# Editing a nanobody against Weeksellaceae hyaluronan synthase

Target, hyaluronan synthase from Weeksellaceae (possibly one domain): MIKFSILVAHYNNYNYFTECYDSILKQTYQEYEIILVDDCSTDDSYEKIIELTKDNSKVKVFKNEENSGVGLTKKRCIDLASGEICGFVDPDDTLTENALQTIIENYTENNIVVYSQFYECDAKLNPIKLFSHSRAIKNGNKLFFNVFFEATHFFTFKREAYYKTSGINDKLTSAVDQDLYLKLYEIGNFKFVKAPLYYYRIHEKGVSQESSKKEKLHKNWHQTILDTTKRRKINSLYGEKITDIENLPGFLKVKQNSIFKKIQRKFL

Starting nanobody, numbered sequentially: QVQLVESGGGLVRTGGSLRLSCAASGSTSSIYTMKWYRQAPGLQREWIATINYEGETFYASSVEGRFTGSRENEETVYLYLNNLEPEDTAVYYCEVFSRSSVKYYWGQGTQVTVSS

Predicted starting complex, target first:
């Protein structure tokens, strides 16, 4: 039986986590562990999670000594895992009941990542719409940068493959997942499952600090793609020198959203 | 608390070989994965190898085929550096993750210098 490690990086989110946890308990595939690392929550979340999970031997709960950020917290989750397959689940989101089973059925010796479709949901997890950009991608494409989030929730990977990369960049405070996905893409094949396996919660109050968070996200995302070009030994893109491009994600969204790319994606 | 000591660095000519070692001491029963990094002056630290608790090894593409890692026991790993090139000149660091303390520990490093 292939063991699945469900990885939860947690901070001040107990109330949402109860729904997340329930969705994991209800999985049709039961050969799993839950690795939860609490990033030094300032409310009573940690204590409540301990009480909630105390009688469940599949759950291991850890606590950072200080607030360390999402990058280092996710890195710790992976390094604490023992399963052959890993998948991150945000503590405010949930899985469908067949998510783990569906993922496991799609792993072969020929792929290292299986990812699916997901629903965008309101604050009460009622589905609003299916995320429109989830789709199969061409493996081995040096010009793939995931700028449309084609590969995303529910994203899973072989733990062995993670260790064939430099792993999570724990200095990143945003774009952590995108950085990891590009590293994994460079060492093995991704397989898309055309089924929504994940419910992504959209919060109604998420916009009040949007400008400063957007600026930091753009910087980190740019750095992620810049690092990727260095790993792939790419010195120019679409006739432009890498060092002359100040906004790599924006540049790539324009260049890769051509009519030919739309036609090509249709046949994947 | 875990303490790490890297050793085995030195000066070697291009094409030469070295064996680095990383020895952990203290409370080591919870060490899971040991990793090697290197850092040239003015550059960011670069991951080069992972040796997991079962002795499986993984390498960065820049060193694959030339470097070989092995685990001697729960406390000691080796990194064999073969066909060294001047670009391999760096301080080599060992990192371990302790599952019991949920912490990463680093050694002081060992200098490798490859002359042309």
């Amino acid at each position: 039986m292939i063991k699945f490690s469900i990885l939860v990086a947690h901070y001040n989110n107990y109330n949402y986590f109860t729904e997340c946890y329930d969705s994991i308990l209800k999985q049709t595939y039961q050969e799993y562990e839950i690795i939860l690392v609490d990033d030094c929550s300032t409310d009573d979340s940690y204590e409540k999670i301990i009480e909630l999970t105390k009688d469940n031997s599949k759950v291991k709960v850890f606590k950072n000594e200080e607030n360390s950020g999402v990058g280092l917290t996710k890195k710790r989750c992976i390094d604490l895992a023992s399963g052959e397959i890993c998948g991150f689940v945000d503590p405010d989101d949930t899985l469908t009941e067949n998510a783990l089973q569906t993922i496991i059925e799609n792993y072969t010796e020929n792929n290292i990542v299986v990812y699916s479709q997901f629903y965008e949901c309101d604050a009460k997890l009622n589905p609003i719409k299916l995320f429109s950009h989830s789709r199969a991608i061409k493996n081995g494409n040096k010009l793939f940068f995931n700028v449309f989030f084609e590969a995303t929730h529910f994203f899973t990977f072989k733990r062995e493959a993670y260790y064939k990369t430099s792993g999570i960049n724990d200095k990143l405070t945003s774009a952590v997942d995108q950085d990891l996905y590009l590293k994994l893409y460079e060492i093995g094949n991704f397989k898309f499952v055309k089924a929504p396996l994940y419910y992504y919660r959209i919060h109604e109050k998420g916009v009040s600090q949007e400008s400063s968070k957007k600026e930091k996200l753009h910087k980190n995302w740019h750095q992620t793609i810049l690092d990727t070009t260095k790993r792939r030994k790419i010195n120019s893109l679409y006739g432009e020198k890498i060092t002359d491009i100040e906004n790599l994600p924006g540049f790539l969204k324009v260049k890769q959203n051509s009519i030919f790319k739309k036609i090509q994606r249709k046949f994947l | 608390q875990v303490q790490l000591v890297e050793s085995g660095g030195g000066l070697v000519r291009t094409g030469g070989s070295l064996r680095l070692s990383c020895a952990a001491s203290g409370s080591t029963s919870s060490i899971y994965t040991m990793k090697w990094y290197r850092q040239a002056p003015g550059l960011q630290r670069e991951w080069i190898a992972t040796i997991n608790y079962e002795g499986e090894t993984f390498y960065a593409s820049s060193v694959e085929g030339r470097f070989t890692g092995s685990r001697e026991n729960e406390e000691t790993v080796y990194l064999y550096l073969n066909n060294l090139e001047p670009e391999d000149t760096a301080v080599y660091y060992c990192e371990v993750f302790s599952r019991s303390s949920v912490k990463y520990y680093w050694g002081q490093g060992t200098q490798v210098t490859v002359s042309s």

All structures and binding effects here are predictions from scoring modelled interfaces, not measurements.

## F97->I

With F97->I in CDR3, predicted affinity is much lower. Phenylalanine lies against the target's D79 and L80, whereas isoleucine reaches only D79. The pose shifts, and the binder's W47 leaves target T165 and S166. A shorter, branched side chain probably cannot cover this patch.

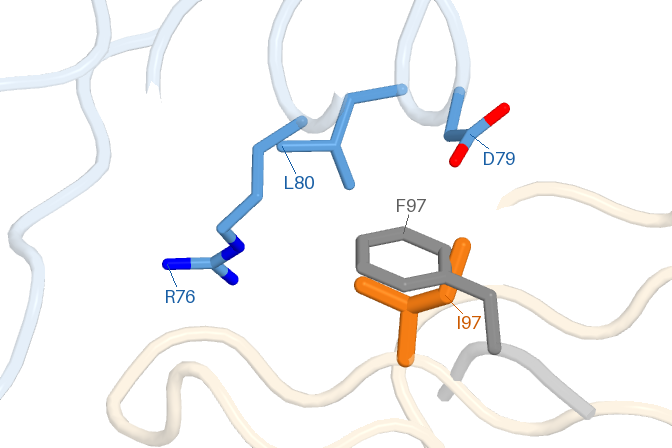
F97->I beside target R76, D79 and L80, with the old side chain gray, the new orange and target residues blue. The close-ups each come from a single predicted structure, whose polar contacts are dashed; the description keeps to bonds found in a majority of the models.

## F58->V/F97->L/R99->K/V102->T

This variant is predicted to bind far worse. The binder repositions, positions 97 and 99 both lose the target's L80, and T102 meets target N64 instead of F62 and R76. V58 keeps its neighbours, but the binder's E95 loses its salt bridge to target K75. No single edit can be blamed.

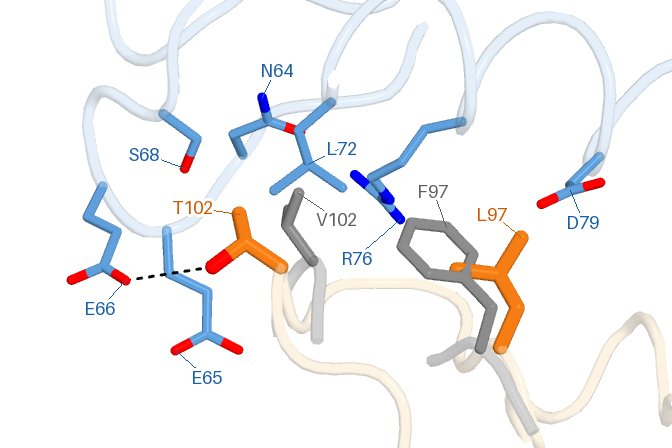
V102->T and F97->L near target N64, R76 and D79, with the old binder superimposed.

## F58->Y/K103->R

The modelled interface improves, and this pair becomes the working design. In CDR2, Y58 rests against the target's Y163 and K164, as phenylalanine did. In CDR3, R103 preserves the salt bridge to target E65. Such similar contacts do not explain the gain or show which edit supplies it.

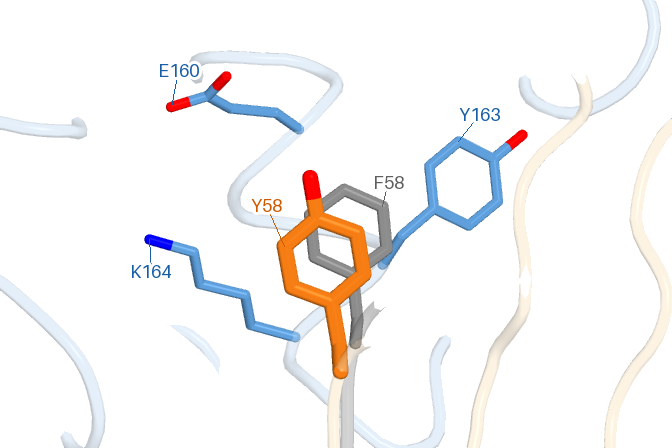
F58->Y with target E160, Y163 and K164.

## K35->I

K35->I gives a much poorer predicted binder, which the model cannot place reliably. This CDR1 lysine only grazes the target's Y163 and S166, so its contacts understate its importance. Its charge or hydrogen-bonding ability may be what isoleucine lacks.

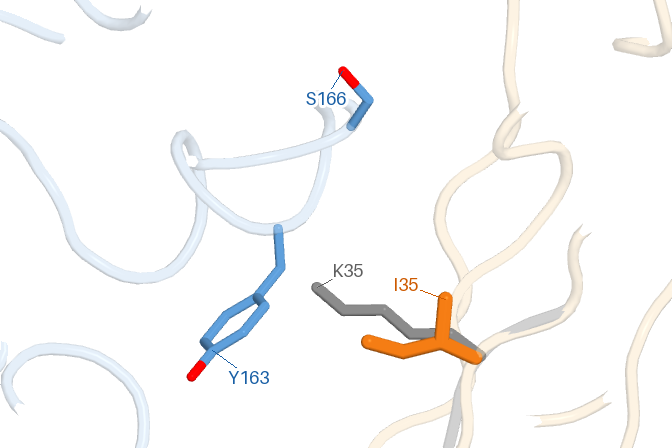
K35->I overlaid on the earlier pose, near target Y163 and S166.

## N52->D/E54->D

Predicted affinity is lower with these CDR2 edits. Neither position touches the target consistently, before or after. The binder's E56 also moves away from a like charge, target E160, which should be harmless, so the contacts leave the decline unexplained.

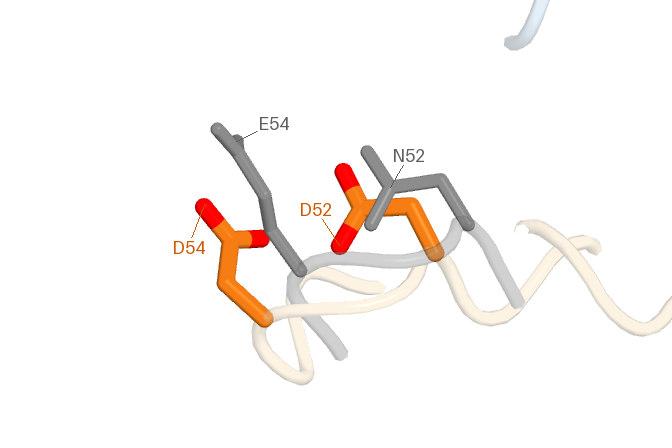
N52->D/E54->D, with no target residue close enough to draw.

## Y58->D/R99->P

The modelled interface deteriorates sharply, leaving no dependable pose. Aspartate removes the ring beside the target's Y163 and K164. Proline removes an arginine that lies against target L80 and hydrogen-bonds to the backbone of D79 and A81, and it may also constrain CDR3. Either edit could be responsible.

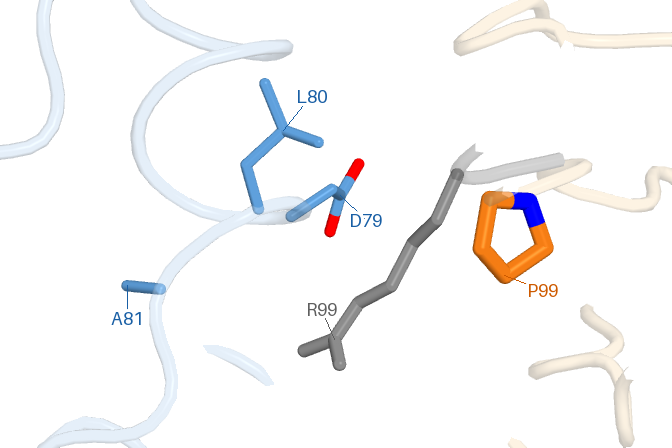
R99->P overlaid on the earlier pose, near target D79, L80 and A81.

## Y53->K/Y58->W/F97->Y/Y104->I

This combination is far inferior by the score, and its placement is uncertain. The binder's Y53 has no consistent partner, but the other three positions do. Y104 notably spans the target's L72, K75, R76 and D79, making hydrogen bonds that an isoleucine side chain cannot. The enlarged rings at 58 and 97 are not tested separately.

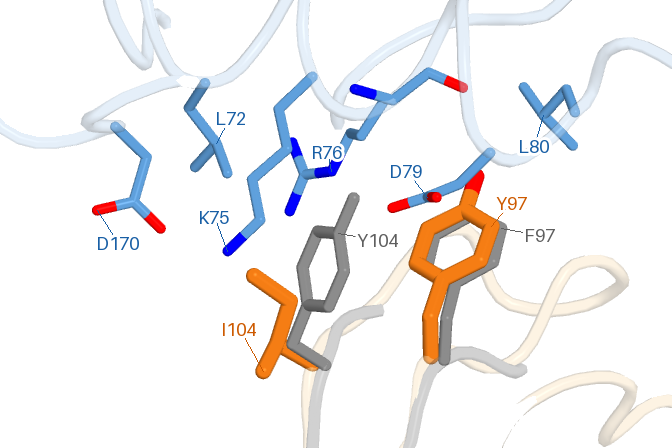
Y104->I and F97->Y overlaid on the earlier pose, near target K75, R76, D79 and L80.

## T33->S

With T33->S in CDR1, the nanobody is predicted to bind worse. Threonine touches the target's Y163 and serine does not, suggesting that the missing methyl group supplies useful packing. The binder's R99 also loses its hydrogen bond to the target's D79 backbone.

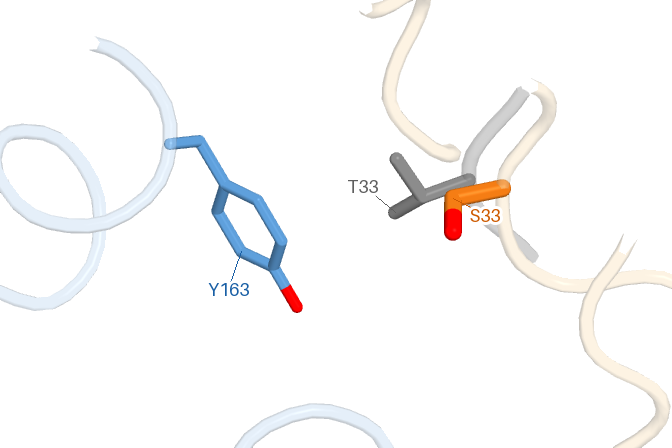
T33->S beside target Y163.

## Y32->F/Y58->H/F97->G/Y104->T

Predicted affinity is much lower, and no convincing pose emerges. F32 lacks the hydroxyl suited to Y32's hydrogen bond with target R159, while H58 offers a smaller, more polar ring. Both CDR3 rings against the target's helix around D79 disappear. These effects cannot be separated.

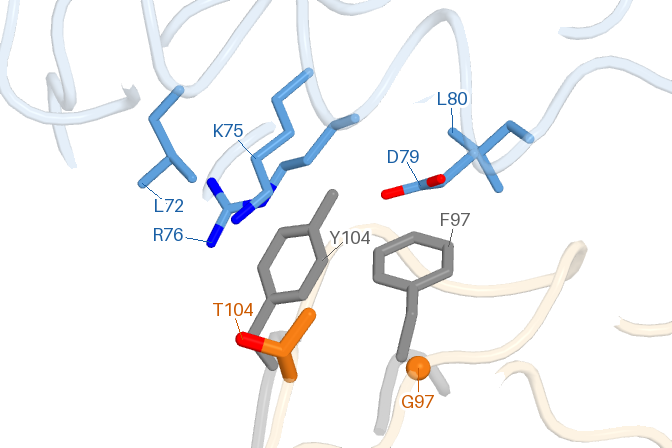
Y104->T and F97->G overlaid on the earlier pose, near target K75, R76, D79 and L80.

## Y58->K

Y58->K makes the nanobody a far poorer predicted binder, without a trustworthy pose. Lysine replaces a flat ring against the target's Y163 and K164 with a flexible, positive chain. Lost packing is a likely cause, perhaps compounded by repulsion from K164.

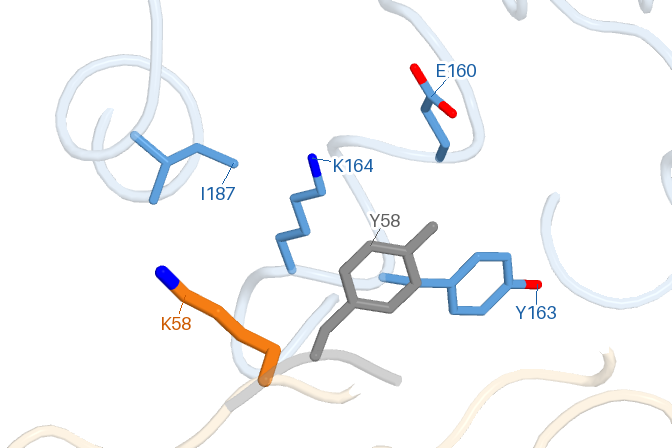
Y58->K near target E160, Y163 and K164.

## Y104->N

The modelled interface deteriorates greatly with Y104->N. Asparagine hydrogen-bonds to the target's R76, but gives up tyrosine's broad contact with L72, K75, R76 and D79, along with its hydrogen bonds to D79 and the K75 backbone. One polar contact apparently cannot replace a ring that both packs and bonds.

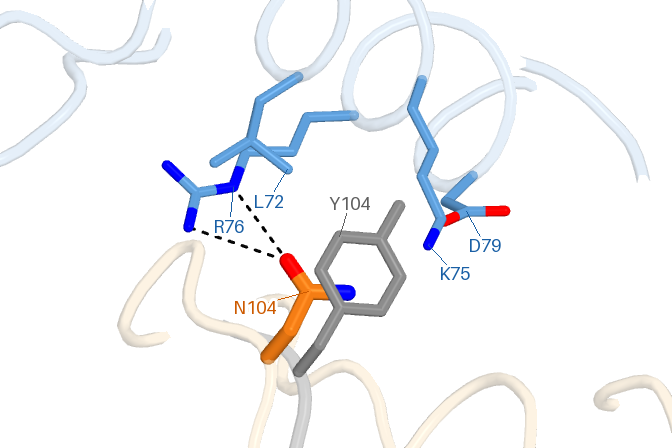
Y104->N with target L72, K75, R76 and D79.

## Y58->L

This variant is predicted to bind much worse. The pose moves, and leucine meets the target's T165 instead of Y163 and K164. A new salt bridge from binder E56 to K164 does not compensate. Together with the lysine result, this suggests that position 58 needs an aromatic face, beyond simple hydrophobicity.

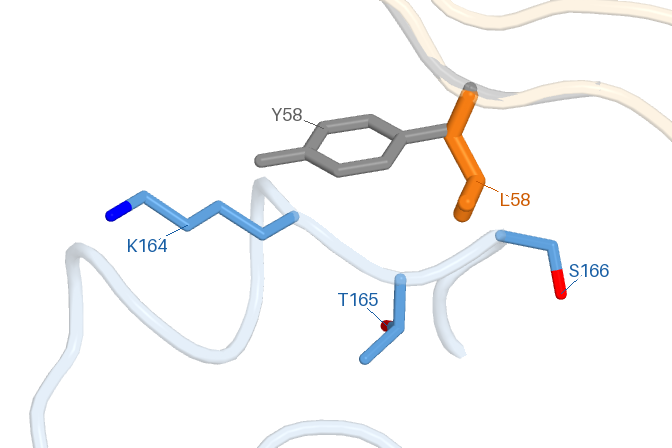
Y58->L near target K164, T165 and S166, with the old binder superimposed.

## F97->L

F97->L is inferior by the score. Leucine retains both target partners, D79 and L80, which may explain why the loss is milder than with isoleucine in the starting design. Still, the binder's Y32 and R99 lose hydrogen bonds to target R159 and D79, even as its K35 gains a salt bridge to D79. Phenylalanine seems the better fit.

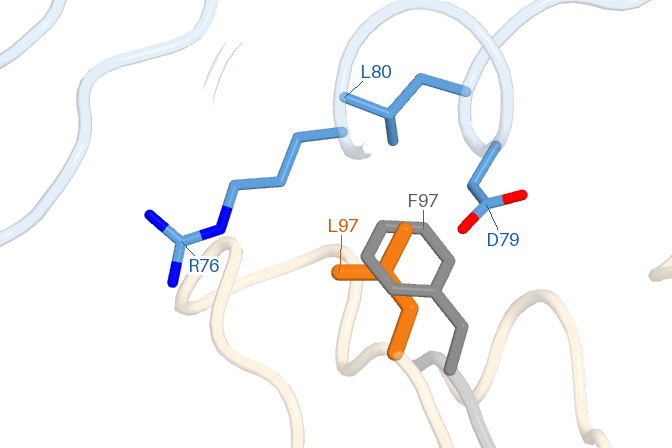
F97->L beside target R76, D79 and L80.

## T33->V/N52->D/S100->R/V102->M

Predicted affinity is higher, and all four edits enter the working design. V33 keeps the target's Y163 and adds D79. D52 now touches Y163 and forms a salt bridge with target R159. The longer M102 adds target L80 to F62 and R76, while R100 finds no regular partner.

Broader packing and charge pairing plausibly help, but no edit is isolated. N52->D made no contact when paired with E54->D, so its role appears to depend on its surroundings.

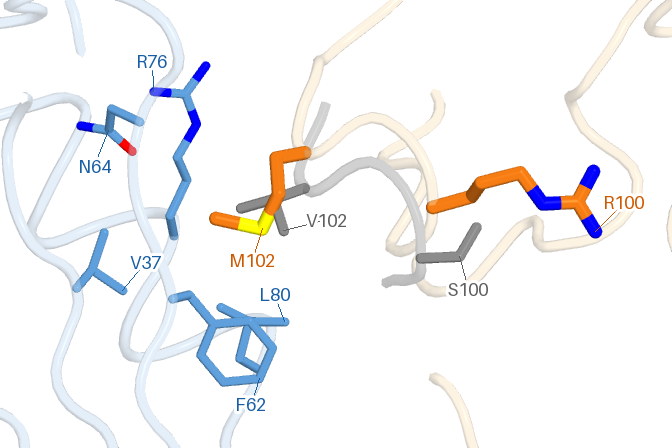
V102->M and S100->R near target F62, R76 and L80.

## E56->K

The modelled interface improves with E56->K, which is carried forward. Neither side chain at this CDR2 position holds a consistent contact here. However, glutamate sat near the target's E160 in earlier designs, so the charge reversal may suit this acidic neighbour.

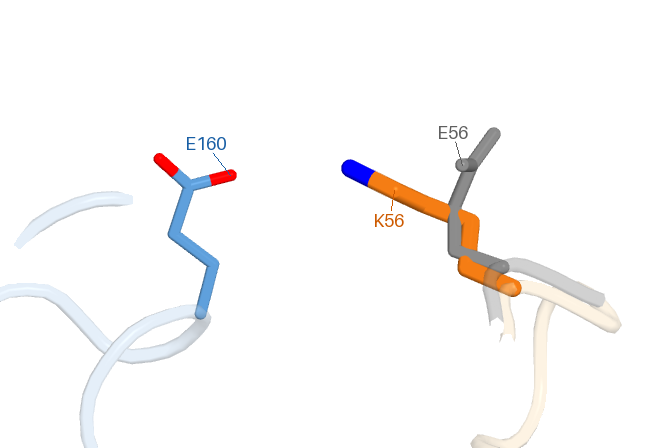
E56->K near target E160.

## V33->A/T50->V/Y53->V/Y104->I

The result is a much poorer predicted binder with no reliable placement. A33 shrinks a side chain touching the target's D79 and Y163, and V50 drops the hydroxyl suited to bonding with Y163's backbone. V53 removes the ring beside target S82. Losing the binder's Y104 fits the earlier setbacks there, but need not be the only cause.

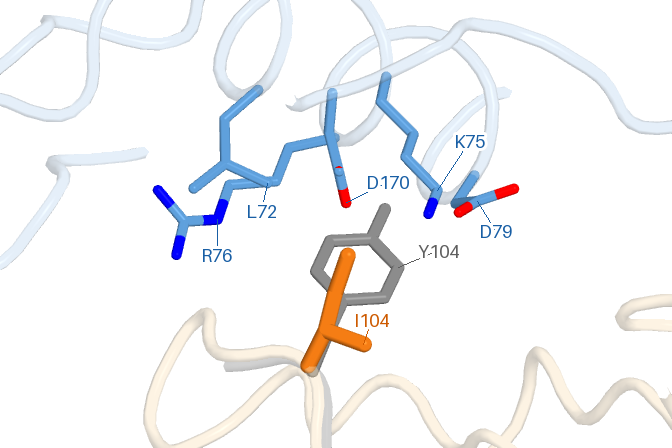
Y104->I overlaid on the earlier pose, near target L72, K75, R76 and D79.

## S29->A

S29->A in CDR1 is superior by the score and joins the working design. Neither residue engages the target consistently. Elsewhere, the binder's Y37 gains a hydrogen bond to the target's S166 backbone, its E54 loses a salt bridge to target R159, and its M102 packs less against R76. Any benefit is presumably indirect, and these contacts do not establish why.

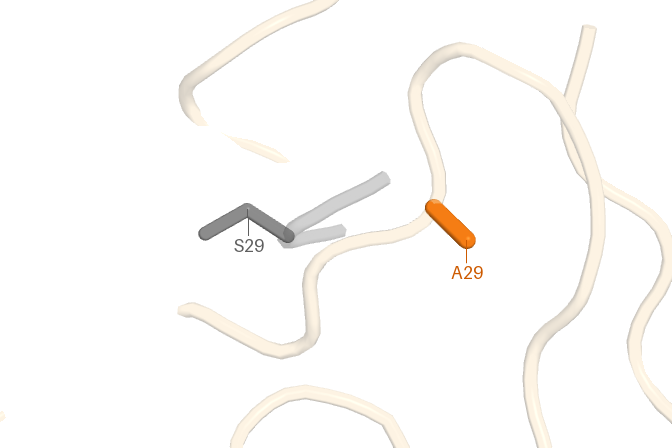
S29->A with the old binder superimposed and no target residue close enough to draw.

## What this target wants from a binder

The best design overall carries S29->A/T33->V/N52->D/E56->K/F58->Y/S100->R/V102->M/K103->R. It has a confidently modelled interface and is predicted to bind far better than the start.

Final nanobody: QVQLVESGGGLVRTGGSLRLSCAASGSTASIYVMKWYRQAPGLQREWIATIDYEGKTYYASSVEGRFTGSRENEETVYLYLNNLEPEDTAVYYCEVFSRRSMRYYWGQGTQVTVSS

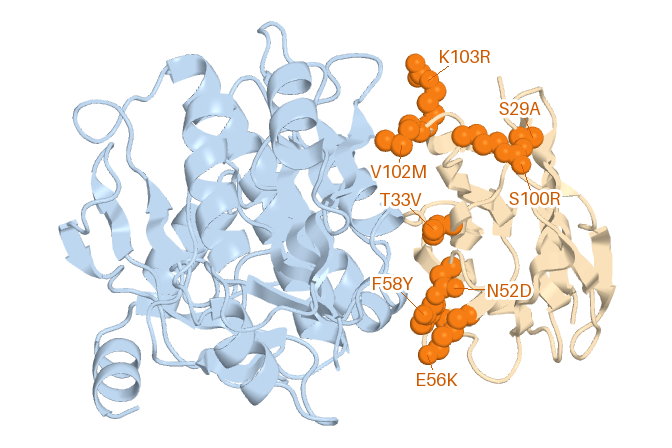
The final complex, with the target pale blue, the binder pale orange and changed side chains as orange spheres.

The predictions favor aromatic side chains on two target patches. On the helix bearing L72, K75, R76, D79 and L80, the binder's Y104 packs and hydrogen-bonds while F97 covers D79 and L80. Binder R99 and M102 extend that coverage to target F62. On the Y163 and K164 patch, the predictions favor tyrosine or phenylalanine at binder position 58, and more bulk than serine at 33. Binder T50, D52 and W47 complete this side.

Around these patches, the preferred design pairs opposite charges: binder E95 with target K75, R103 with E65 and E66, and K56 with E160, a bridge seen in the final model. Binder K35 and Y37 hydrogen-bond to the target's S166 backbone. M102, D52 and R103 arrived alongside other edits, so their individual value remains uncertain.

The predictions argue against replacing the rings at 58, 97 and 104 with aliphatic or small polar side chains, and against putting isoleucine in place of K35, however light that lysine's contacts first look.